# Mutational analysis of a nanobody against the CE2102 RCK C-terminal domain

The target is the RCK C-terminal domain of the uncharacterized transporter CE2102 from Corynebacterium efficiens.

Target sequence: AKNAGVAVQELTGRRVRVTRDDLPAISNIPELLDLEVIVSRVERRGQHDQFIPEEGDRTRLGDILTVVGSDDELERAVGLLGE

Starting nanobody (VHH), numbered sequentially: QVQLQESGGGLVQPGGSLRLSCAASGFTFSSHSMSWVRQAPEKGLEWVSTISKAKSVTYYKDSVKGRFTVSRDNAKNTLYLQMNSLKPEDAAQYYCARLLSRDSGPFDPEGLLRGQGTQVTVSS

This is the structural model for those sequences.
Amino acid sequence: AKNAGVAVQELTGRRVRVTRDDLPAISNIPELLDLEVIVSRVERRGQHDQFIPEEGDRTRLGDILTVVGSDDELERAVGLLGE
Amino acid sequence: QVQLQESGGGLVQPGGSLRLSCAASGFTFSSHSMSWVRQAPEKGLEWVSTISKAKSVTYYKDSVKGRFTVSRDNAKNTLYLQMNSLKPEDAAQYYCARLLSRDSGPFDPEGLLRGQGTQVTVSS
């Protein structure tokens, strides 16, 4: 690292399809599952548009989440959330 | 050695209240999300509630939401479950639980380390 900024290239995004119907509000998912990730986008099943989750938003089965984090945390996220 | 010791169960009438406690030792309690799970004789093991390590986030099975409150005191290494408006279907052995590994989530009881449990009986 050359400066104080976090290198964006060290974090990656992963698209994860939700296969659980028992998840809490999206904003609480990382803390309750001890995941060091951010859910940056949600794509509802059957829709092309993505949105930024707001406080209180919940997943639905088949949603695709864009999850950002280190490779190790993303692997955990896939295993805990879906596929 | 990791130990979880539940207490506070007993016999209560429908509509009554109980407060369960779980004393934890042998691990850094404040570094783990903690859960309550329960098992009734005619049902399998079922998840009830989870509280985050920072105490700021709680999550509940729908059938207990509004009646049960999970809390923790990290200075005392203790997990609590306040159960109000108890119903016959809440009768069960209640277990304090934490994750066995980061490969498991709190909602799958098979992936949790449990104590020996405390019995809640609701008389009709």

All structures and binding effects are computational predictions that have not been tested experimentally.

## F107Y

Applied to the starting design, F107Y is predicted to disfavor binding. In CDR3, Phe107 packs against target Pro24 and Leu33, whereas the mutant has no reliable pose. Tyrosine adds only a hydroxyl, which may be costly to bury against these nonpolar side chains. The starting sequence remains the working design.

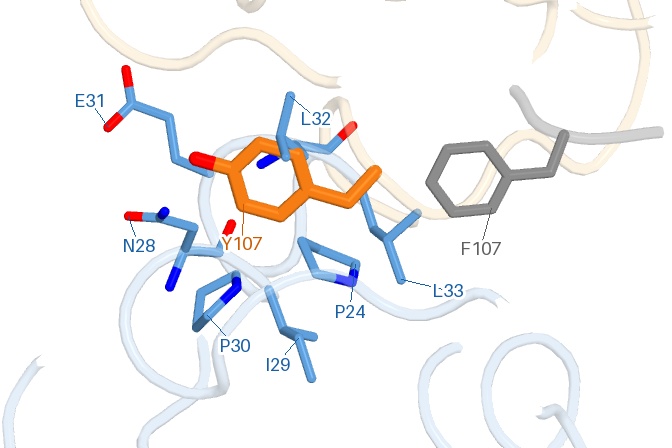
F107Y is overlaid on the earlier pose near target Pro24 and Leu33, with the old side chain gray, the new one orange and target residues blue. Dashes in these pictures mark polar contacts in a single prediction; the text goes by what most predictions agree on, which may be fewer bonds.

## S33R

S33R is expected to make the nanobody bind less well. Its Ser33, in CDR1, only grazes target Glu31, Leu32 and Asp34, and the mutant cannot be placed with confidence. Although arginine could complement the nearby acids, it may be too long for the available space. Serine is retained.

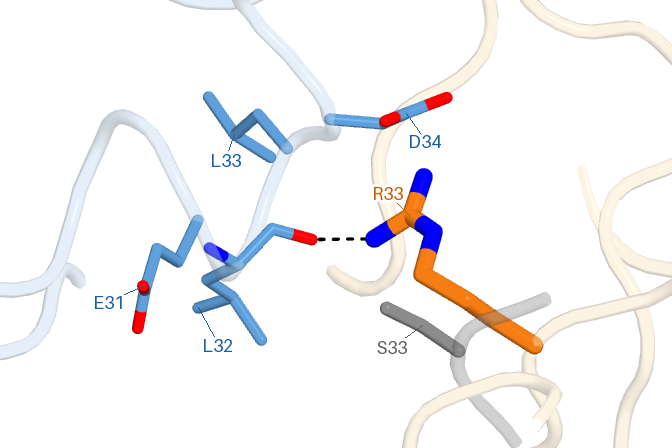
S33R is shown beside target Glu31, Leu32, Leu33 and Asp34.

## S56N

S56N has little effect on predicted binding. Ser56 in CDR2 hydrogen-bonds to target Glu31, while Asn56 has no persistent partner and the nanobody adopts a different pose. The hydrogen bond appears dispensable, although the altered pose complicates that inference. The mutation is not kept.

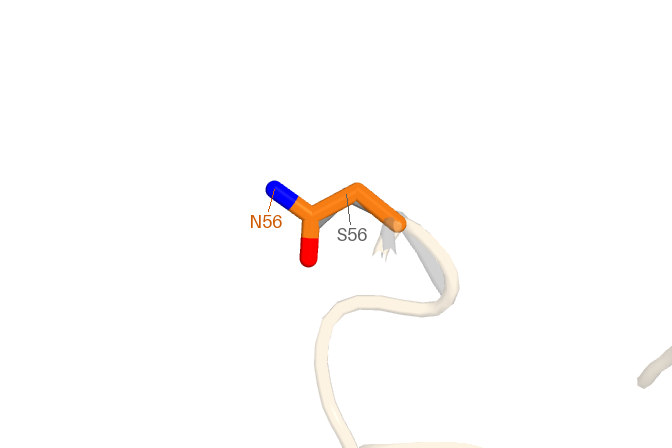
S56N is shown with the earlier nanobody overlaid on the new pose and no target residue near enough to draw.

## P106Q

In the working design, P106Q disfavors modeled binding. Pro106 in CDR3 rests against target Leu33, and no dependable pose emerges with glutamine. Proline offers a nonpolar ring and a restricted backbone, either of which could matter here, and it stays in place.

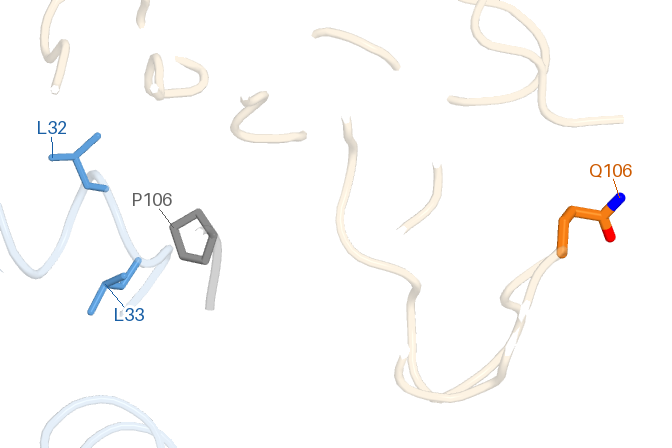
P106Q is overlaid on the earlier pose beside target Leu32 and Leu33.

## T50H

T50H makes the nanobody a weaker predicted binder. Thr50 in CDR2 lightly contacts target Leu32, but the mutant's position on the target is uncertain. A larger, polar imidazole ring may fit poorly next to this leucine. The working design keeps threonine.

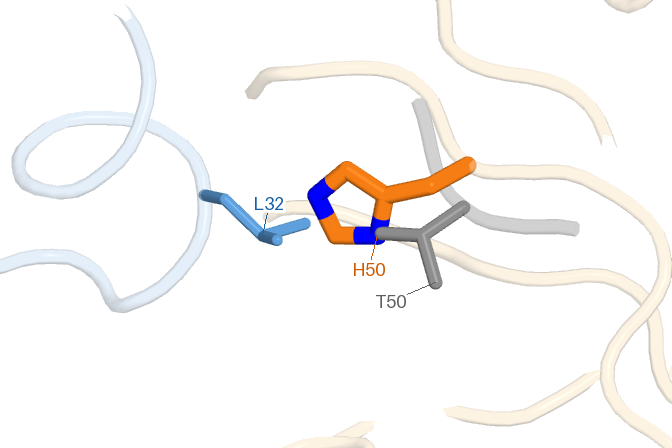
T50H is shown next to target Leu32.

## P106S

P106S amounts to a loss for computed binding. As with glutamine, replacing the proline that packs against target Leu33 leaves no trustworthy pose. Because serine is small, excess bulk is an unlikely common explanation, and loss of proline's packing or rigidity is more plausible. Pro106 is retained.

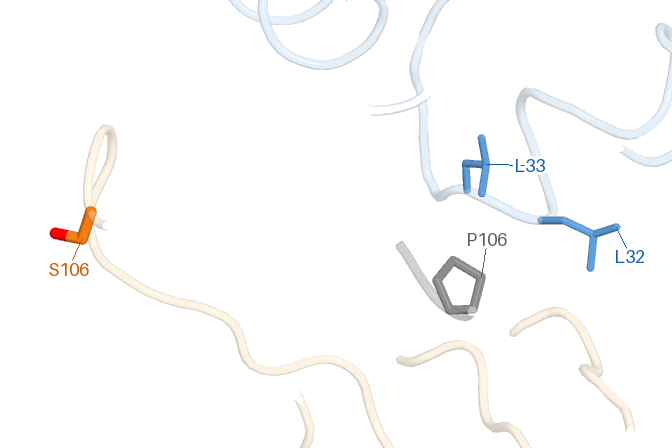
P106S is superimposed on the earlier pose near target Leu32 and Leu33.

## R102W

Introducing R102W is predicted to disfavor binding. Arg102 in CDR3 forms a salt bridge with target Glu73 and a hydrogen bond to the backbone of target Asp34. It also packs against target Arg76, despite their like charges, and hydrogen-bonds to it through its own backbone. The mutant cannot be placed reliably, perhaps because tryptophan lacks the charge this network uses, and is set aside.

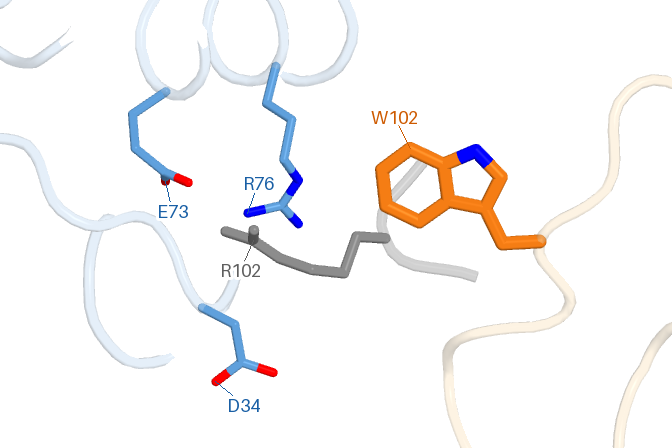
R102W is overlaid on the earlier pose with target Asp34, Glu73 and Arg76.

## G105S

With G105S, the nanobody is expected to bind better. Gly105 in CDR3 only brushes target Leu80, while serine also makes light contact with target Arg20 and Leu33. These marginal contacts explain little alone, but a small side chain may fill spare room or limit loop flexibility. G105S enters the working design.

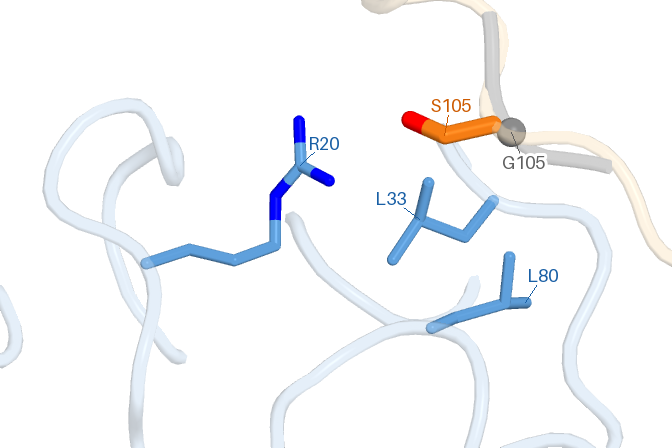
G105S is shown with target Arg20, Leu33 and Leu80.

## Y59M

Y59M is a predicted loss for binding. Tyr59 in CDR2 packs against target Asp22, Leu23, Pro24 and Leu32, and hydrogen-bonds to the target's Arg58 and the backbone of its Asp22 and Leu23. The mutant has no well-defined pose, plausibly because methionine supplies neither the flat ring nor the hydroxyl. Tyrosine stays.

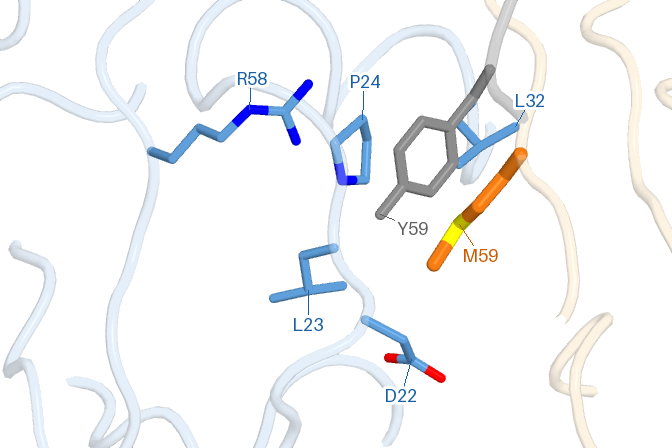
Y59M is shown among target Asp22, Leu23, Pro24, Leu32 and Arg58.

## S33V

Applied to the working design, S33V strongly favors predicted binding. Serine grazes target Glu31 and Leu32, and valine adds only a light touch on target Asp34. Elsewhere, nanobody Lys53 gains packing against Asp34, while nanobody Ser52 loses its hydrogen bond to Glu31. The direct contacts do not explain so large an effect, though a compact, branched side chain might help position the neighboring CDR2. S33V is carried forward.

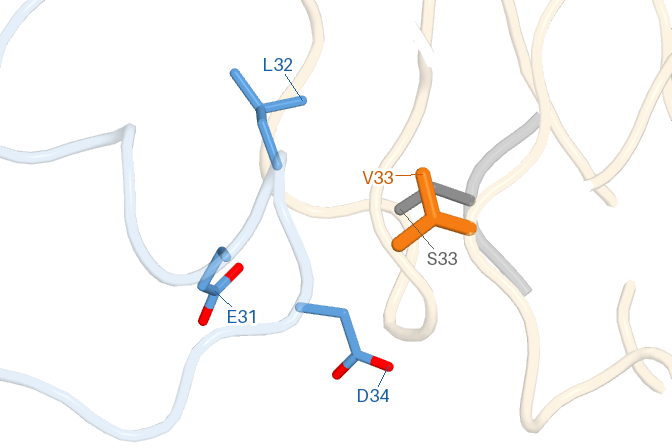
S33V is shown beside target Glu31, Leu32 and Asp34.

## K53P

K53P is expected to make the nanobody bind far worse. Lys53 in CDR2 packs against target Asp34 and forms a salt bridge with it, whereas proline merely skims target Glu31. Nanobody Ser52 regains its hydrogen bond to Glu31 and nanobody Asp103 pairs with target Arg76, but these do not compensate. Losing the Asp34 contact or distorting the loop could be responsible. Lysine is retained.

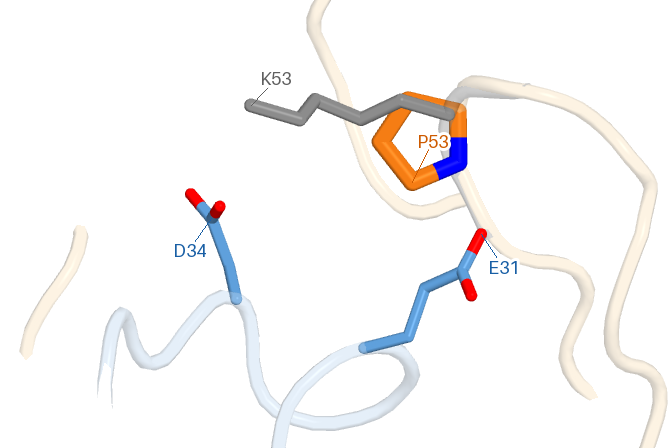
K53P is shown with target Glu31 and Asp34.

## S105L

S105L represents a loss for modeled binding. Leucine packs against target Arg20, Leu33 and Leu80, which serine only grazes, and the hydrogen bond from nanobody Ser52 to target Glu31 returns. The added contacts do not account for the outcome. The position may simply suit a small polar side chain, and Ser105 stays.

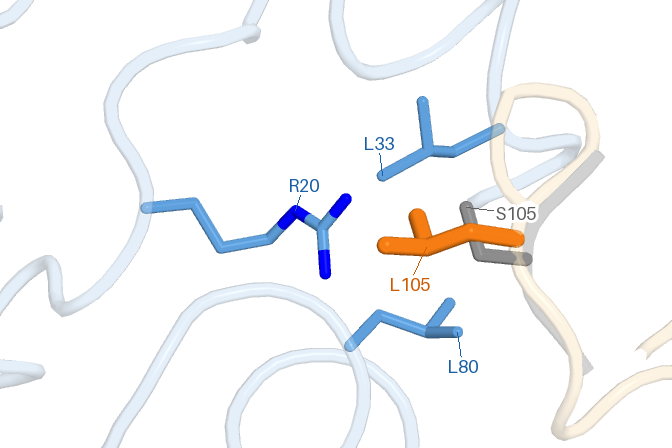
S105L is shown against target Arg20, Leu33 and Leu80.

## L99R

In the working design, L99R is predicted to favor binding. Leu99 in CDR3 has no stable target contact, while arginine forms a salt bridge with target Asp34 and a hydrogen bond to the backbone of target Leu33. Its reach and charge probably suit this acidic spot.

Elsewhere in CDR3, Asp103 gains a salt bridge with target Arg76, and Arg102 loses its backbone hydrogen bond to that residue. Nanobody Asp108 loses both a salt bridge with target Arg20 and a like-charge approach to target Asp22. L99R joins the working design.

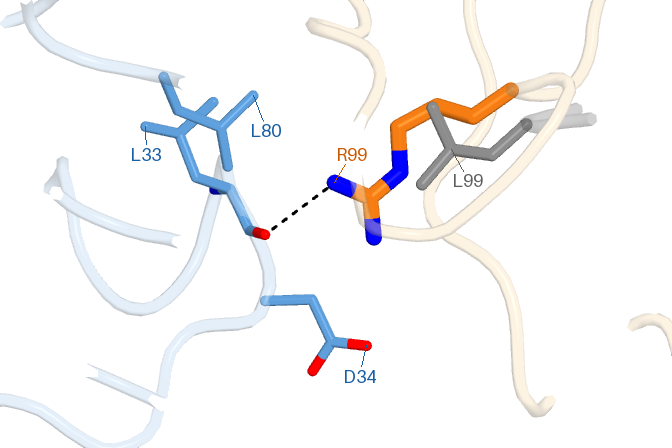
L99R is shown with target Leu33, Asp34 and Leu80.

## S52F

S52F makes the nanobody a much weaker predicted binder. Ser52 in CDR2 sits against target Glu31, and the mutant yields no reliable pose. A bulky nonpolar ring probably crowds the glutamate while offering its carboxylate no good partner. Serine is kept.

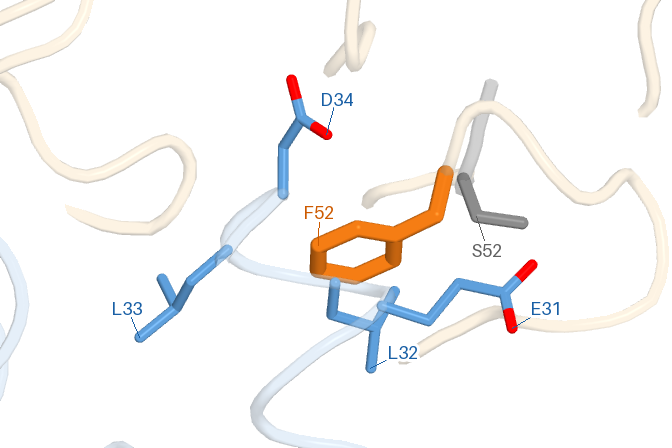
S52F is overlaid on the earlier pose near target Glu31, Leu32, Leu33 and Asp34.

## F107R

F107R is a large loss for computed binding. Nanobody Phe107 now packs against target Asp22, Pro24, Leu32 and Leu33. Arginine engages only Asp22, through packing, a salt bridge and a hydrogen bond to its backbone. Nanobody Asp108 again pairs with target Arg20 and approaches the like charge of Asp22. Together with F107Y, this suggests that polar interactions cannot replace a fully nonpolar ring here. Phe107 remains.

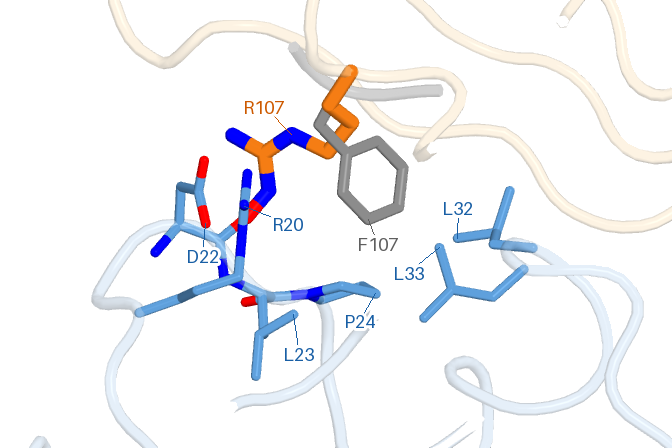
F107R is shown with target Arg20, Asp22, Pro24, Leu32 and Leu33.

## E110S

Applied to the working design, E110S is predicted to be binding-neutral. Neither glutamate nor serine at this CDR3 position contacts the target persistently, which likely explains why removing the charge matters little. The mutation is not adopted.

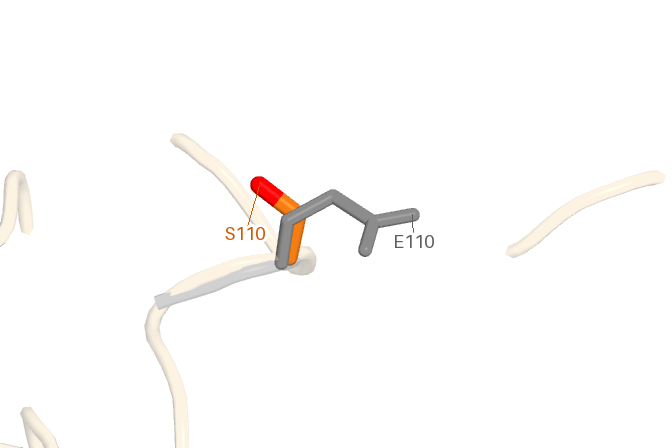
E110S is shown with no target residue close enough to draw.

## R102W with S33V+L99R+G105S

In this background, R102W is expected to make the nanobody bind worse. Arg102 forms salt bridges with target Asp34 and Glu73, hydrogen-bonds to the Asp34 backbone and packs against target Arg76. Trp102 makes only a backbone hydrogen bond to Arg76. That target arginine also loses its salt bridge with nanobody Asp103 and lies near the like-charged nanobody Arg99. Both tryptophan mutants thus suggest a need for positive charge, and Arg102 is retained.

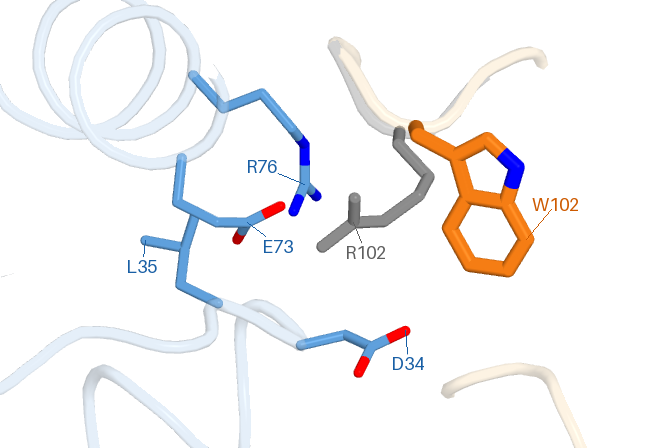
R102W is shown with target Asp34, Leu35, Glu73 and Arg76.

## K53Y

K53Y is of little consequence for predicted binding. Tyrosine preserves the packing against target Asp34 and replaces the salt bridge with a hydrogen bond. Within CDR2, Ser52 gains packing against target Leu32, Lys55 gains packing and a backbone hydrogen bond to target Glu31, and Ser56 loses its bond to Glu31. Compared with K53P, this suggests that contact with Asp34 matters more than charge at this position. Lysine stays.

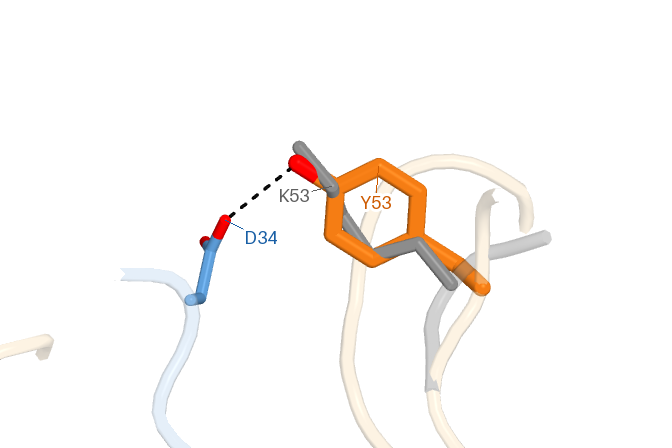
K53Y is shown next to target Asp34.

## S52N

In the working design, S52N is computed to be binding-neutral. Asparagine keeps the packing against target Glu31 and adds a hydrogen bond to it, while nanobody Ser56 loses its own. These changes may cancel, and a modest polar side chain appears to fit where phenylalanine does not. The working design is unchanged.

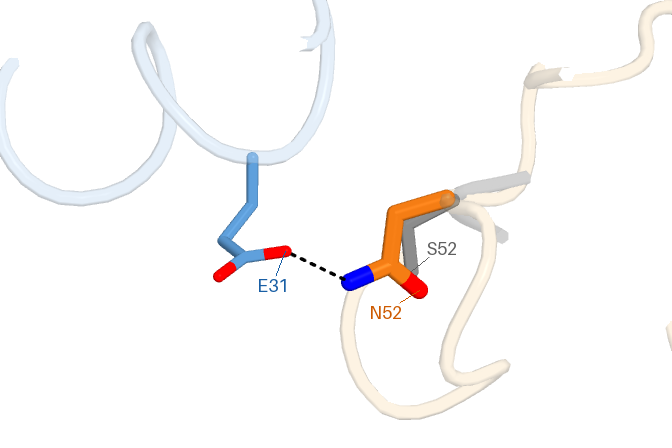
S52N is shown next to target Glu31.

## S33V+L99R+G105S

The best design in the series carries S33V+L99R+G105S. It has a confidently modeled interface and is predicted to bind far better than the starting nanobody.

Final sequence: QVQLQESGGGLVQPGGSLRLSCAASGFTFSSHVMSWVRQAPEKGLEWVSTISKAKSVTYYKDSVKGRFTVSRDNAKNTLYLQMNSLKPEDAAQYYCARRLSRDSSPFDPEGLLRGQGTQVTVSS

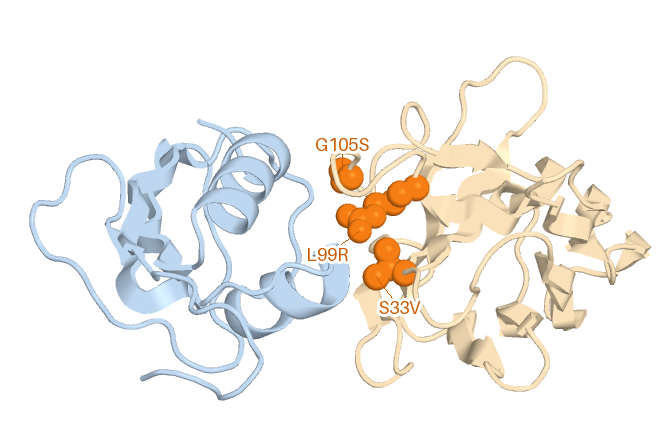
The final complex is shown with the target pale blue, the nanobody pale orange and side chains that differ from the start as orange spheres.

The predictions favor a binder that covers the nonpolar patch formed by target Pro24, Leu32 and Leu33. Nanobody Phe107, Pro106 and Tyr59 provide this cover, supported by Thr50 and Val57, and Tyr59 also hydrogen-bonds to the target backbone.

Around target Asp34 and Glu73, they favor long, positively charged side chains, supplied by nanobody Arg99 and Arg102, while nanobody Asp103 pairs with target Arg76. Nanobody position 53 can engage Asp34 with either lysine or tyrosine. Compact residues are preferred elsewhere on the nanobody: valine at 33, serine or asparagine at 52, and serine at 105, which hydrogen-bonds to target Arg20 in the final model.

The predictions argue against bulky replacements at nanobody positions 33, 50, 52 and 105, added polarity at 106 and 107, proline at 53, methionine at 59 and tryptophan at 102.